Engineer: How does an antibody hold a surface that mixes greasy and charged side chains across a helix, a strand edge and the loops beside them? The target is an Smr domain-containing protein from Chloroflexota.

Target sequence: MRNKKRRVKQTKNLLDSQGISIDVHGYRYKDAELKILAHIDEVYYSNLHYVRVIHGHGEGTLKSLVRKIMKESKKIKNYQAVEGDAVTIGEVEFLHSN

Starting Fv: VH: QVQLQESGAELVRPGASVKLSCKASGYTFTSRYMNWVKQRPGQGLEWIGNIYPKYGITNYNQKFKDKATLTVDKSSNTAYIQLSSPTSEDSAVYYCTRLFNYQYYWGQGTTLTVSA VL: DIQLTQSPALMSASPGEKVTMTCSASSSVEDIYWYQQKPRSSPKPWIYLTSKLVSGVPARFSGSGSGTSYSLTISSMEAEDAATYYCQQLFSNRRTFGGGTKLELK

The predicted pose of the binder on its target:
């Protein structure tokens, strides 16, 4: 069985992302939701490739909200946890023309 | 073309209400943040805050939270900054800016002078 | 939140000299963005994503760095390069700027 270590660049690209951040920890759920949606729009329409959301560890309420929004958004291709699960990064989904 | 047209220079007395404007064109105004930046004479750039026009959501630099109020008029694609109780410390050039392709694009700036 | 410290605040260089100025962040950022400003003008985008030149920026300019330490370099000073240069970070939602480096022609 061959080791696939040589293909780590794509995973590292998401971890090394050129994302801009918004910090929503400490906000009320409804306010955080609107800020996350606005931030995704800013990233998407400004031709940026990654969305970073700082939500902290806490009780996990805002973390779950961020991931729910990213799962449901047609503008987000995938997401992953970073910084010890205190941050979620989403990769923008640019529609393929055909 | 994207254009950010700021209001003209203003001279006000300390304490007089002042509201500066930035009219945007050439892009969908409601779906992006508008940012405001302050530059005092001979000093650096300070990010004041931004506003997302669709929801009216604001983010402020803590330094300016009690000084600046950001609003929009979506029907005229115009963003506003209102400065409370202006003092000489508020004399500066105020820029509106928007992010695109990892770069901020700037209006021409509005000079505010607060005279004694 | 993230403080950017630019050094030096003021410098001068003769034509042909190599110029290097720095931008230090109080905590790790992914990338730094540079702006050139001349008197009576708004700042112009100059370098983005740490090392990519904005269209029209002369090839004598370069940017580098990672983590908390970043720099802008001019390989050979020209008269039109005299300006103030600002760094900015987009990593946090408070889009802070550095204090600027004023570069004068000697």
């Amino acid at each position: 069985m061959r080791n696939k270590k040589r293909r780590v660049k794509q995973t590292k690209n998401l971890l090394d992302s050129q994302g801009i951040s918004i910090d929503v920890h400490g906000y009320r759920y409804k306010d955080a939701e609107l800020k996350i949606l606005a931030h995704i729009d800013e990233v998407y329409y400004s031709n940026l490739h990654y969305v970073r959301v700082i939500h902290g560890h806490g009780e996990g309420t805002l973390k779950s909200l961020v991931r729910k929004i990213m799962k449901e958004s047609k503008k987000i291709k995938n997401y992953q946890a970073v910084e010890g699960d205190a941050v979620t990064i989403g990769e923008v989904e640019f529609l393929h023309s055909n | 073309q994207v254009q950010l047209q700021e209001s003209g220079a203003e001279l006000v007395r300390p304490g007089a209400s002042v509201k500066l404007s930035c009219k945007a064109s050439g892009y969908t105004f409601t779906s992006r943040y508008m940012n405001w930046v302050k530059q005092r004479p001979g000093q650096g750039l300070e990010w004041i805050g931004n506003i997302y026009p669709k929801y009216g959501i604001t983010n402020y630099n803590q330094k300016f939270k009690d000084k600046a109020t950001l609003t929009v008029d979506k029907s005229s694609n115009t963003a506003y900054i209102q400065l409370s109780s202006p003092t000489s410390e508020d004399s500066a050039v105020y820029y509106c800016t928007r992010l695109f392709n990892y770069q901020y694009y700037w209006g021409q700036g509005t000079t505010l002078t607060v005279s004694a | 939140d993230i403080q950017l410290t630019q050094s030096p605040a003021l410098m001068s260089a003769s034509p042909g000299e190599k110029v290097t100025m720095t931008c230090s962040a109080s905590s790790s950022v992914e990338d730094i963005y540079w702006y050139q400003q001349k008197p009576r003008s708004s700042p112009k985008p100059w370098i983005y994503l740490t090392s990519k030149l904005v269209s029209g920026v002369p090839a004598r300019f370069s940017g580098s760095g990672s983590g908390t330490s970043y720099s802008l370099t001019i390989s050979s000073m020209e008269a039109e390069d005299a300006a103030t240069y600002y760094c900015q970070q987009l990593f946090s939602n408070r889009r802070t700027f550095g204090g600027g480096t004023k570069l004068e022609l000697k």

Analyst: It has to cover the nonpolar patches while giving buried polar groups a partner. All structures and binding changes here are computed, not measured. Numbering is sequential along each chain; H: and L: mark the antibody's heavy and light chains, and target residues have no prefix. Each candidate is compared with the reference, the best design so far.

Engineer: H:Arg32 lies against Tyr45 and hydrogen-bonds to its backbone, while H:Tyr33 covers Ala38 and Glu42. Can H:R32Y with H:Y33R be regarded as beneficial?

Analyst: No, the pair is predicted to be highly detrimental. No reliable binding pose emerges, and neither replacement can be blamed individually.

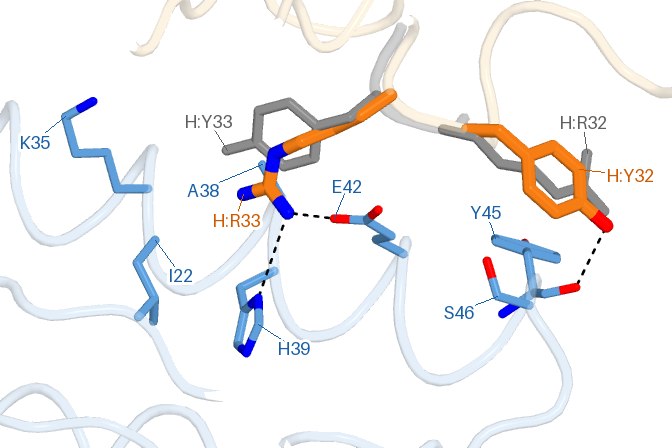
H:R32Y and H:Y33R near Glu42 and Tyr45, with old side chains gray, new ones orange and target residues blue. These views use one predicted model apiece and draw its polar contacts as dashes; some don't hold up in repeat predictions, and the text doesn't count them.

Engineer: H:Tyr52 rests on Ala38 and Asp41, hydrogen-bonding to the latter. Does H:Y52K gain or lose affinity?

Analyst: It loses a great deal of predicted affinity, and its placement becomes uncertain. Lysine could pair with Asp41, but probably cannot replace a ring's packing on this helix.

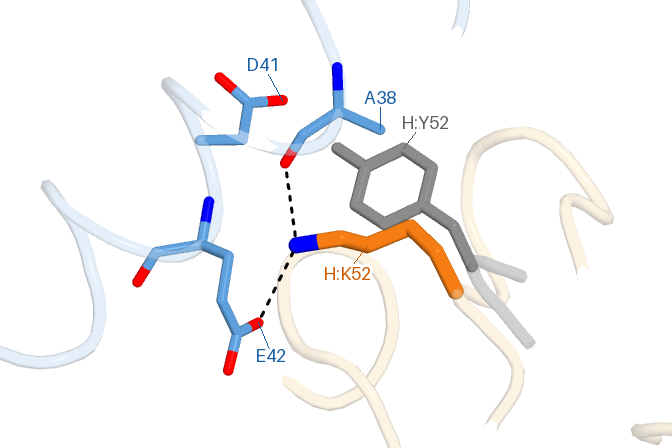
H:Y52K beside Ala38, Asp41 and Glu42.

Engineer: Is H:Y52G with H:N101I expected to increase affinity? Besides that tyrosine, it changes H:Asn101, which bonds to Asn47 and, backbone to backbone, to Ser46.

Analyst: No, a large decrease is expected, with no trustworthy pose. Losing either the ring or the amide could be responsible.

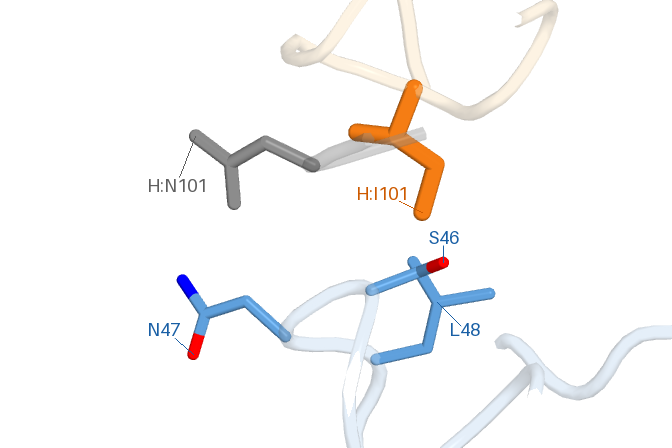
H:N101I overlaid on the reference pose, near Ser46, Asn47 and Leu48.

Engineer: L:Phe91 lies on Arg52, and its backbone bonds to Ser21 in the strand. How does L:F91H, together with H:Y33R over Ala38 and Glu42, affect the bound state?

Analyst: The modelled complex is destabilised. H:Arg33 forms a salt bridge with Glu42 but leaves Ala38. L:His91 touches Ser21 and Ile54, without the backbone bonds or Arg52. Those losses apparently outweigh the gains, which include a bridge from H:Lys54 to Asp41.

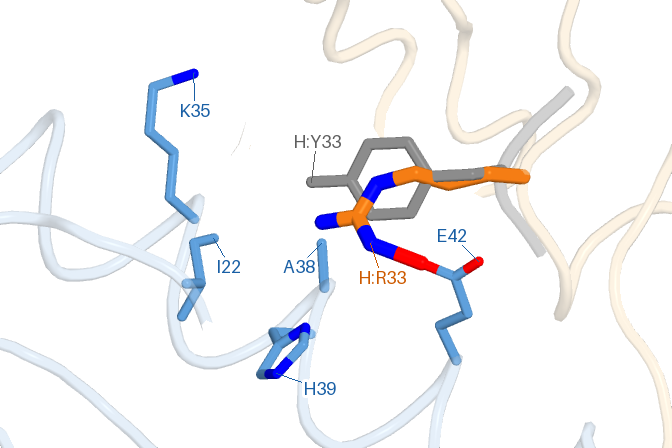
H:Y33R near Ala38, His39 and Glu42.

Engineer: Could H:Y52W with L:L49P cost some grip? The tyrosine sits on Ala38 and Asp41; the leucine only grazes Gln18.

Analyst: Yes, the predicted grip loosens greatly. Tryptophan still covers both residues, without the hydrogen bond, and proline makes no lasting contact. The larger ring may fit poorly, or proline may distort its loop.

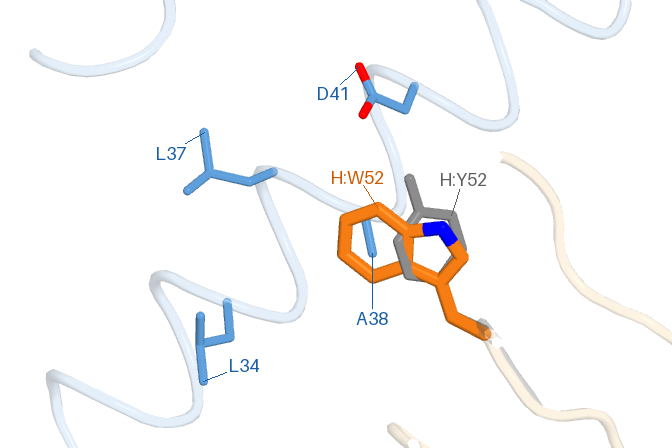
H:Y52W near Leu37, Ala38 and Asp41.

Engineer: H:Arg98 just brushes Ser46. Is H:R98E beneficial?

Analyst: No, it is predicted to be inconsequential. Glutamate makes no stable contact, and H:Tyr33 loses its backbone bond to Glu42. This position seems too peripheral for its charge to matter.

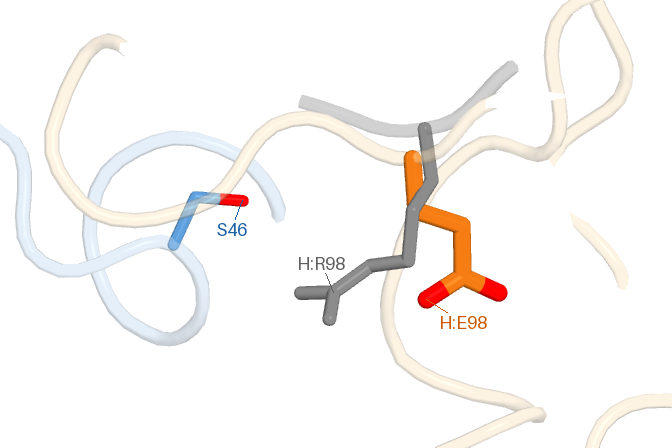
H:R98E beside Ser46.

Engineer: Does H:R32H alone gain or lose affinity, given the arginine's hold on Tyr45?

Analyst: It gains predicted affinity and becomes the reference. Histidine gives up the bond to Tyr45's backbone, but packs against Tyr45 and Ser46 and hydrogen-bonds to Ser46. A compact polar ring seems to suit this end of the helix. H:Tyr55 also picks up Ala38.

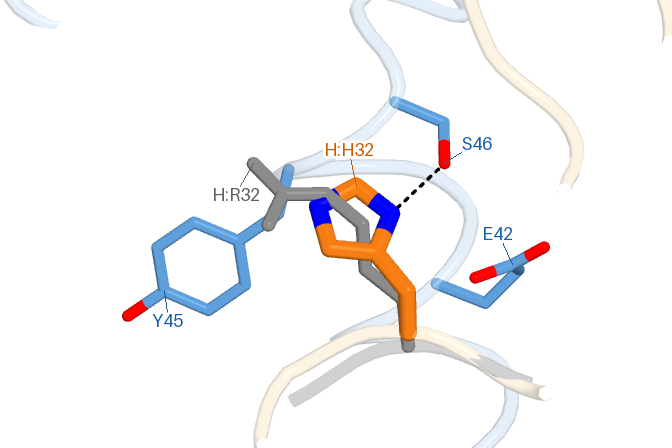
H:R32H near Glu42, Tyr45 and Ser46.

Engineer: H:Ile57 contacts Leu34 and Lys35, and L:Arg95 now only skims Ile20 and Ser21. Should H:I57V with L:R95K increase affinity?

Analyst: Yes, an increase is expected, and both pass into the reference. Valine keeps the same partners, while lysine has no persistent contact. The contacts do not explain the gain or show which replacement provides it.

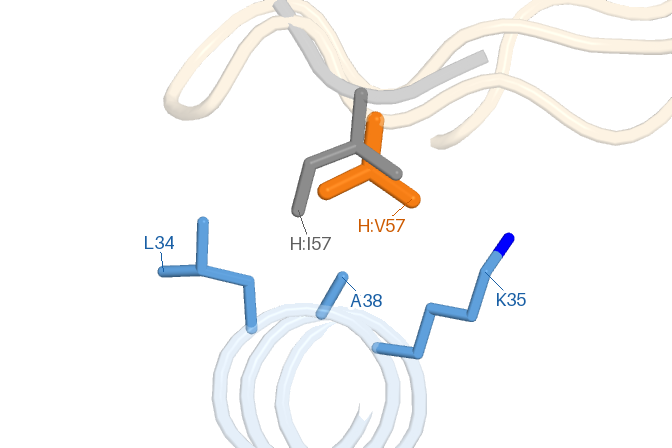
H:I57V beside Leu34, Lys35 and Ala38.

Engineer: What does L:F91A do to the bound state, removing the ring from Arg52 at the position that bonds to Ser21?

Analyst: The predicted complex is strongly destabilised. Alanine merely grazes Gly19, the Ser21 bonds disappear, and L:Asn93 lets go of Ser21 and Ile22. The ring's packing probably helps hold this loop's backbone against the strand.

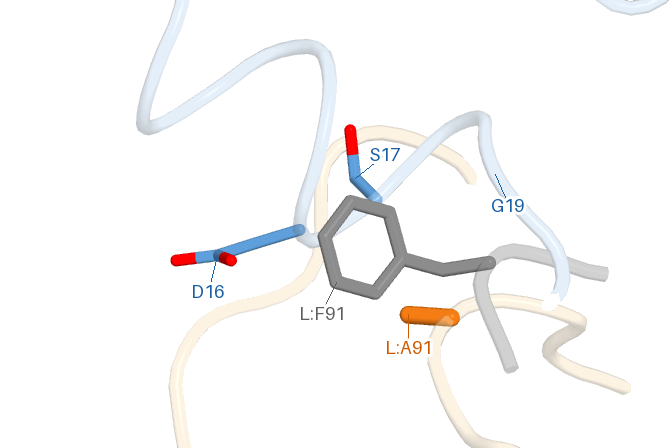
L:F91A near Ser17 and Gly19, with the old binder overlaid on the new pose.

Engineer: L:Asn93 pairs its backbone with Ser21's and leans on Ile22. Could L:N93L loosen the grip?

Analyst: No, the modelled grip stays about the same, so asparagine remains. Leucine preserves both interactions, though L:Leu49 slips off Gln18. The hydrogen bond uses only backbone atoms, which may explain the tolerance.

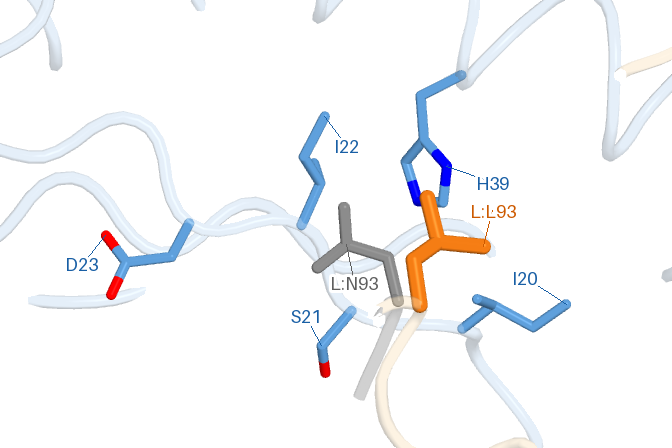
L:N93L beside Ser21, Ile22 and Asp23.

Engineer: H:Tyr55 covers Leu34, Leu37 and Ala38. H:Leu99 touches Glu42 and Leu48, with a backbone bond to Ser46. Is H:Y55V with H:L99Q beneficial?

Analyst: No, it is predicted to be detrimental. Glutamine keeps Ser46 and Leu48 and hydrogen-bonds to Glu42, but valine falls short of the helix, and L:Phe91 loses Ser21 and Arg52. The lost contacts plausibly outweigh the new bond.

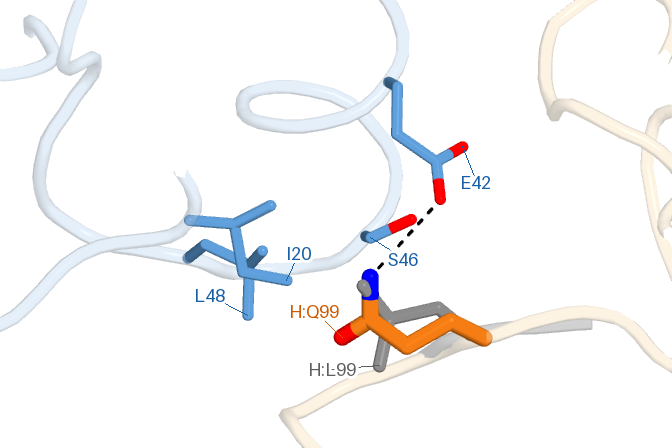
H:L99Q among Ile20, Glu42, Ser46 and Leu48.

Engineer: With L:Leu49 against Gln18 and L:Phe91 on Ser21 and Arg52, does L:L49I plus L:F91E gain or lose affinity?

Analyst: It loses heavily in the prediction, leaving no dependable pose. A possible charge pair with Arg52 does not appear to rescue it, though the two effects cannot be separated.

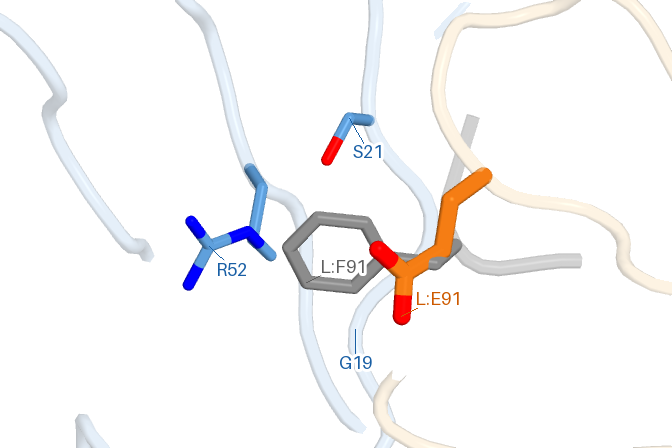
L:F91E overlaid on the reference pose, near Gly19, Ser21 and Arg52.

Engineer: H:Tyr102 lies on Leu48 and hydrogen-bonds to the backbone of His49. Is H:Y102G expected to increase affinity?

Analyst: No, a steep decrease is expected. Glycine hardly reaches Ser46 or Leu48, and H:His32, H:Tyr33 and H:Phe100 lose contacts too. The tyrosine probably braces its neighbours as well as anchoring the loop.

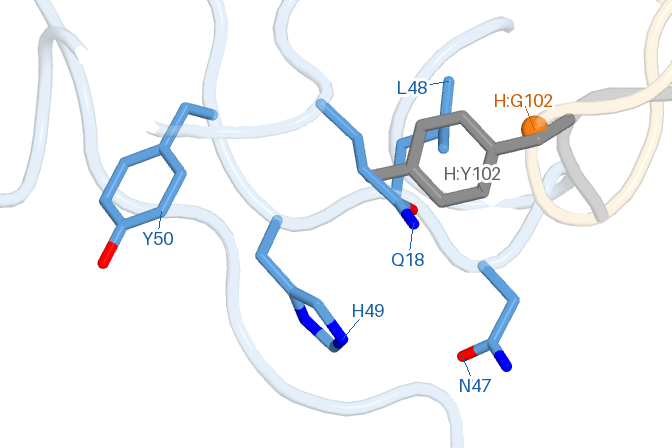
H:Y102G near Asn47, Leu48 and His49.

Engineer: How would you characterise H:Y52F, which removes the hydroxyl from the ring on Ala38 and Asp41?

Analyst: It stabilises the modelled bound state and joins the reference. The hydrogen bond to Asp41 goes and H:Tyr55 leaves Leu34, but phenylalanine packs against Ala38, Asp41 and now Glu42. The ring's fit seems more valuable than that bond, perhaps because a hydroxyl is costly to strip of water.

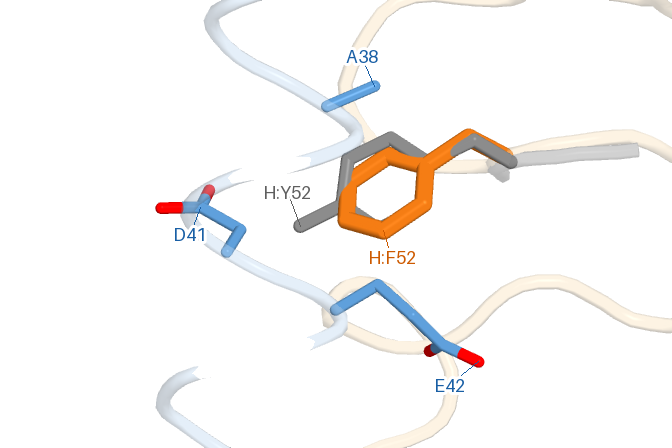
H:Y52F beside Ala38, Asp41 and Glu42.

Engineer: Could H:F52L cost some of the grip on those three residues?

Analyst: Yes, the predicted grip loosens. Leucine retains only Ala38, suggesting that hydrophobicity is not enough without the ring's broad, flat face.

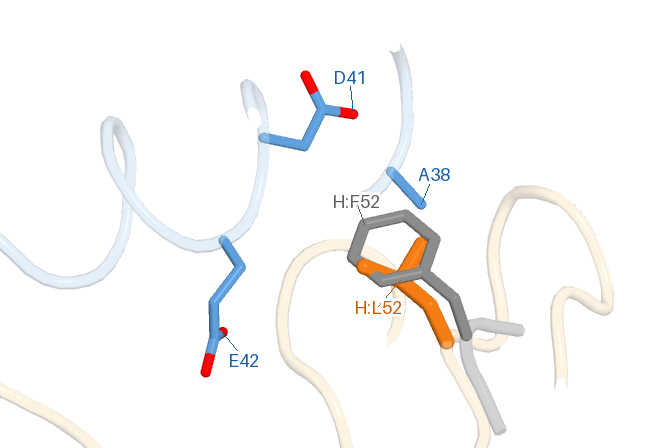
H:F52L beside Ala38, Asp41 and Glu42.

Engineer: Next to L:Phe91, which holds Ser21 and Arg52, L:Ser92 touches Ser21 lightly. Can L:F91T with L:S92G be considered beneficial?

Analyst: No, the prediction is severely detrimental. The binder shifts, threonine only brushing Ser17 and Gln18, and glycine Gly19 and Ile20. L:Asn93 loses Ser21 and Ile22. With less packing and more flexibility, the loop presumably slides off the strand.

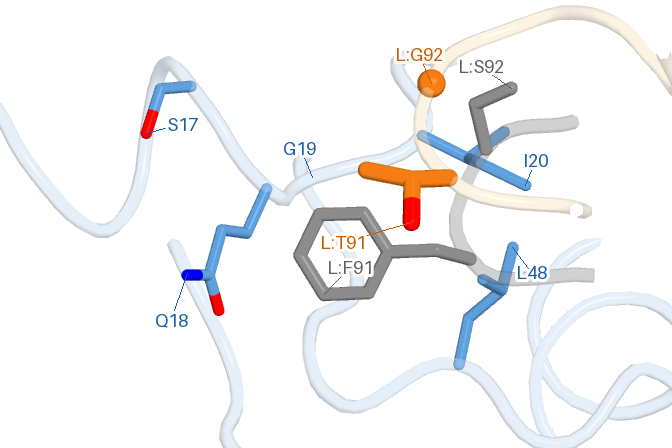
L:F91T and L:S92G near Ser17, Gln18, Gly19 and Ile20, with the old binder overlaid on the new pose.

Engineer: Does L:F91T gain or lose affinity when paired with L:E30F? That glutamate currently just grazes Leu15, Ser17 and Arg52.

Analyst: Neither; predicted affinity is roughly conserved, and the reference stands. L:Phe30 packs on Arg52 and threonine keeps a backbone bond to Ser21, although L:Asn93 loses its own. The new ring may stand in for the old one, since aromatic faces pair well with arginine.

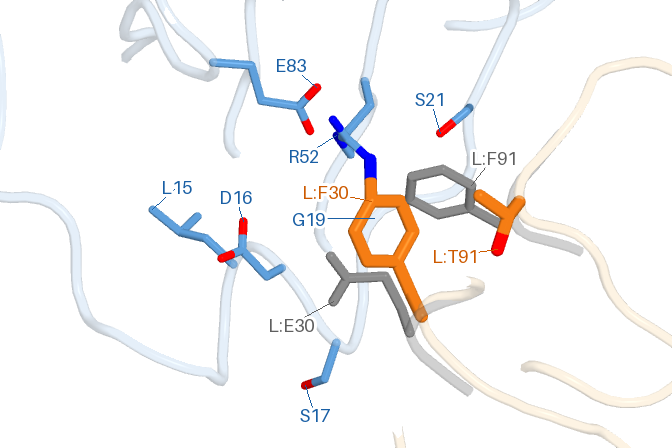
L:E30F and L:F91T near Ser17, Ser21 and Arg52.

Engineer: Should H:Y102K increase affinity, replacing the tyrosine that contacts Leu48 and His49?

Analyst: No, a decrease is expected. Lysine still touches Leu48 but misses the His49 bond, and H:Phe100 comes off Ser46 and Asn47, though H:Leu99 gains packing on Ser46. Its carbon chain seems only a partial substitute for the ring.

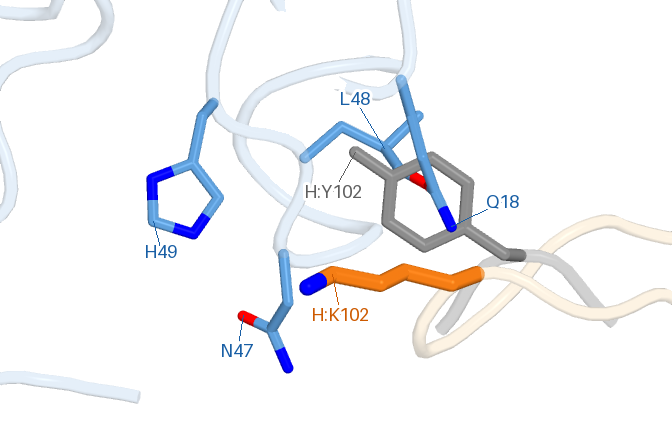
H:Y102K near Asn47, Leu48 and His49.

Engineer: Which design comes out best overall?

Analyst: The one carrying H:R32H, H:Y52F, H:I57V and L:R95K. It is predicted to bind far better than the start, with a confidently modelled interface.

Final Fv: VH: QVQLQESGAELVRPGASVKLSCKASGYTFTSHYMNWVKQRPGQGLEWIGNIFPKYGVTNYNQKFKDKATLTVDKSSNTAYIQLSSPTSEDSAVYYCTRLFNYQYYWGQGTTLTVSA VL: DIQLTQSPALMSASPGEKVTMTCSASSSVEDIYWYQQKPRSSPKPWIYLTSKLVSGVPARFSGSGSGTSYSLTISSMEAEDAATYYCQQLFSNRKTFGGGTKLELK

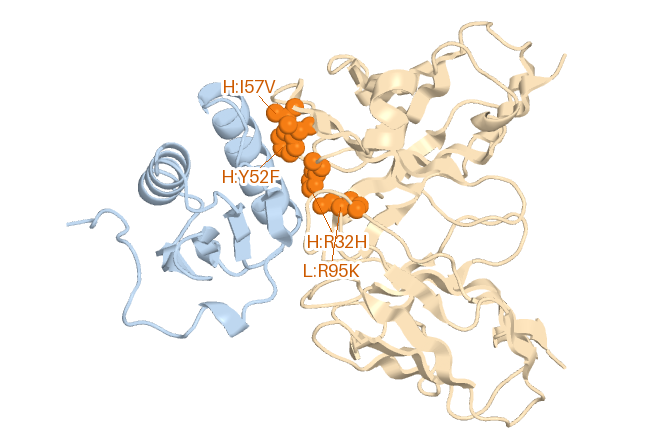
The final complex, with the target pale blue, the binder pale orange and side chains that differ from the start as orange spheres.

Engineer: So what does this target want from a binder?

Analyst: Along the helix, the predictions favor ring packing: phenylalanine at H:52 over Ala38, Asp41 and Glu42, and histidine at H:32 against Tyr45 and Ser46. The best design also keeps H:Tyr33 and H:Tyr55 there, with H:Val57 on Leu34 and Lys35. Beyond the helix, they favor tyrosine at H:102 for Leu48 and His49, with H:Leu99 and H:Asn101 bonding to Ser46 through their backbones. At the strand, they favor backbone bonds to Ser21 and a ring on Arg52, supplied by L:Phe91 or possibly by phenylalanine at L:30. H:98 and L:93 look more forgiving. The predictions argue against shrinking the anchoring rings without replacing their packing, or trading them for charged side chains simply because an opposite charge lies nearby.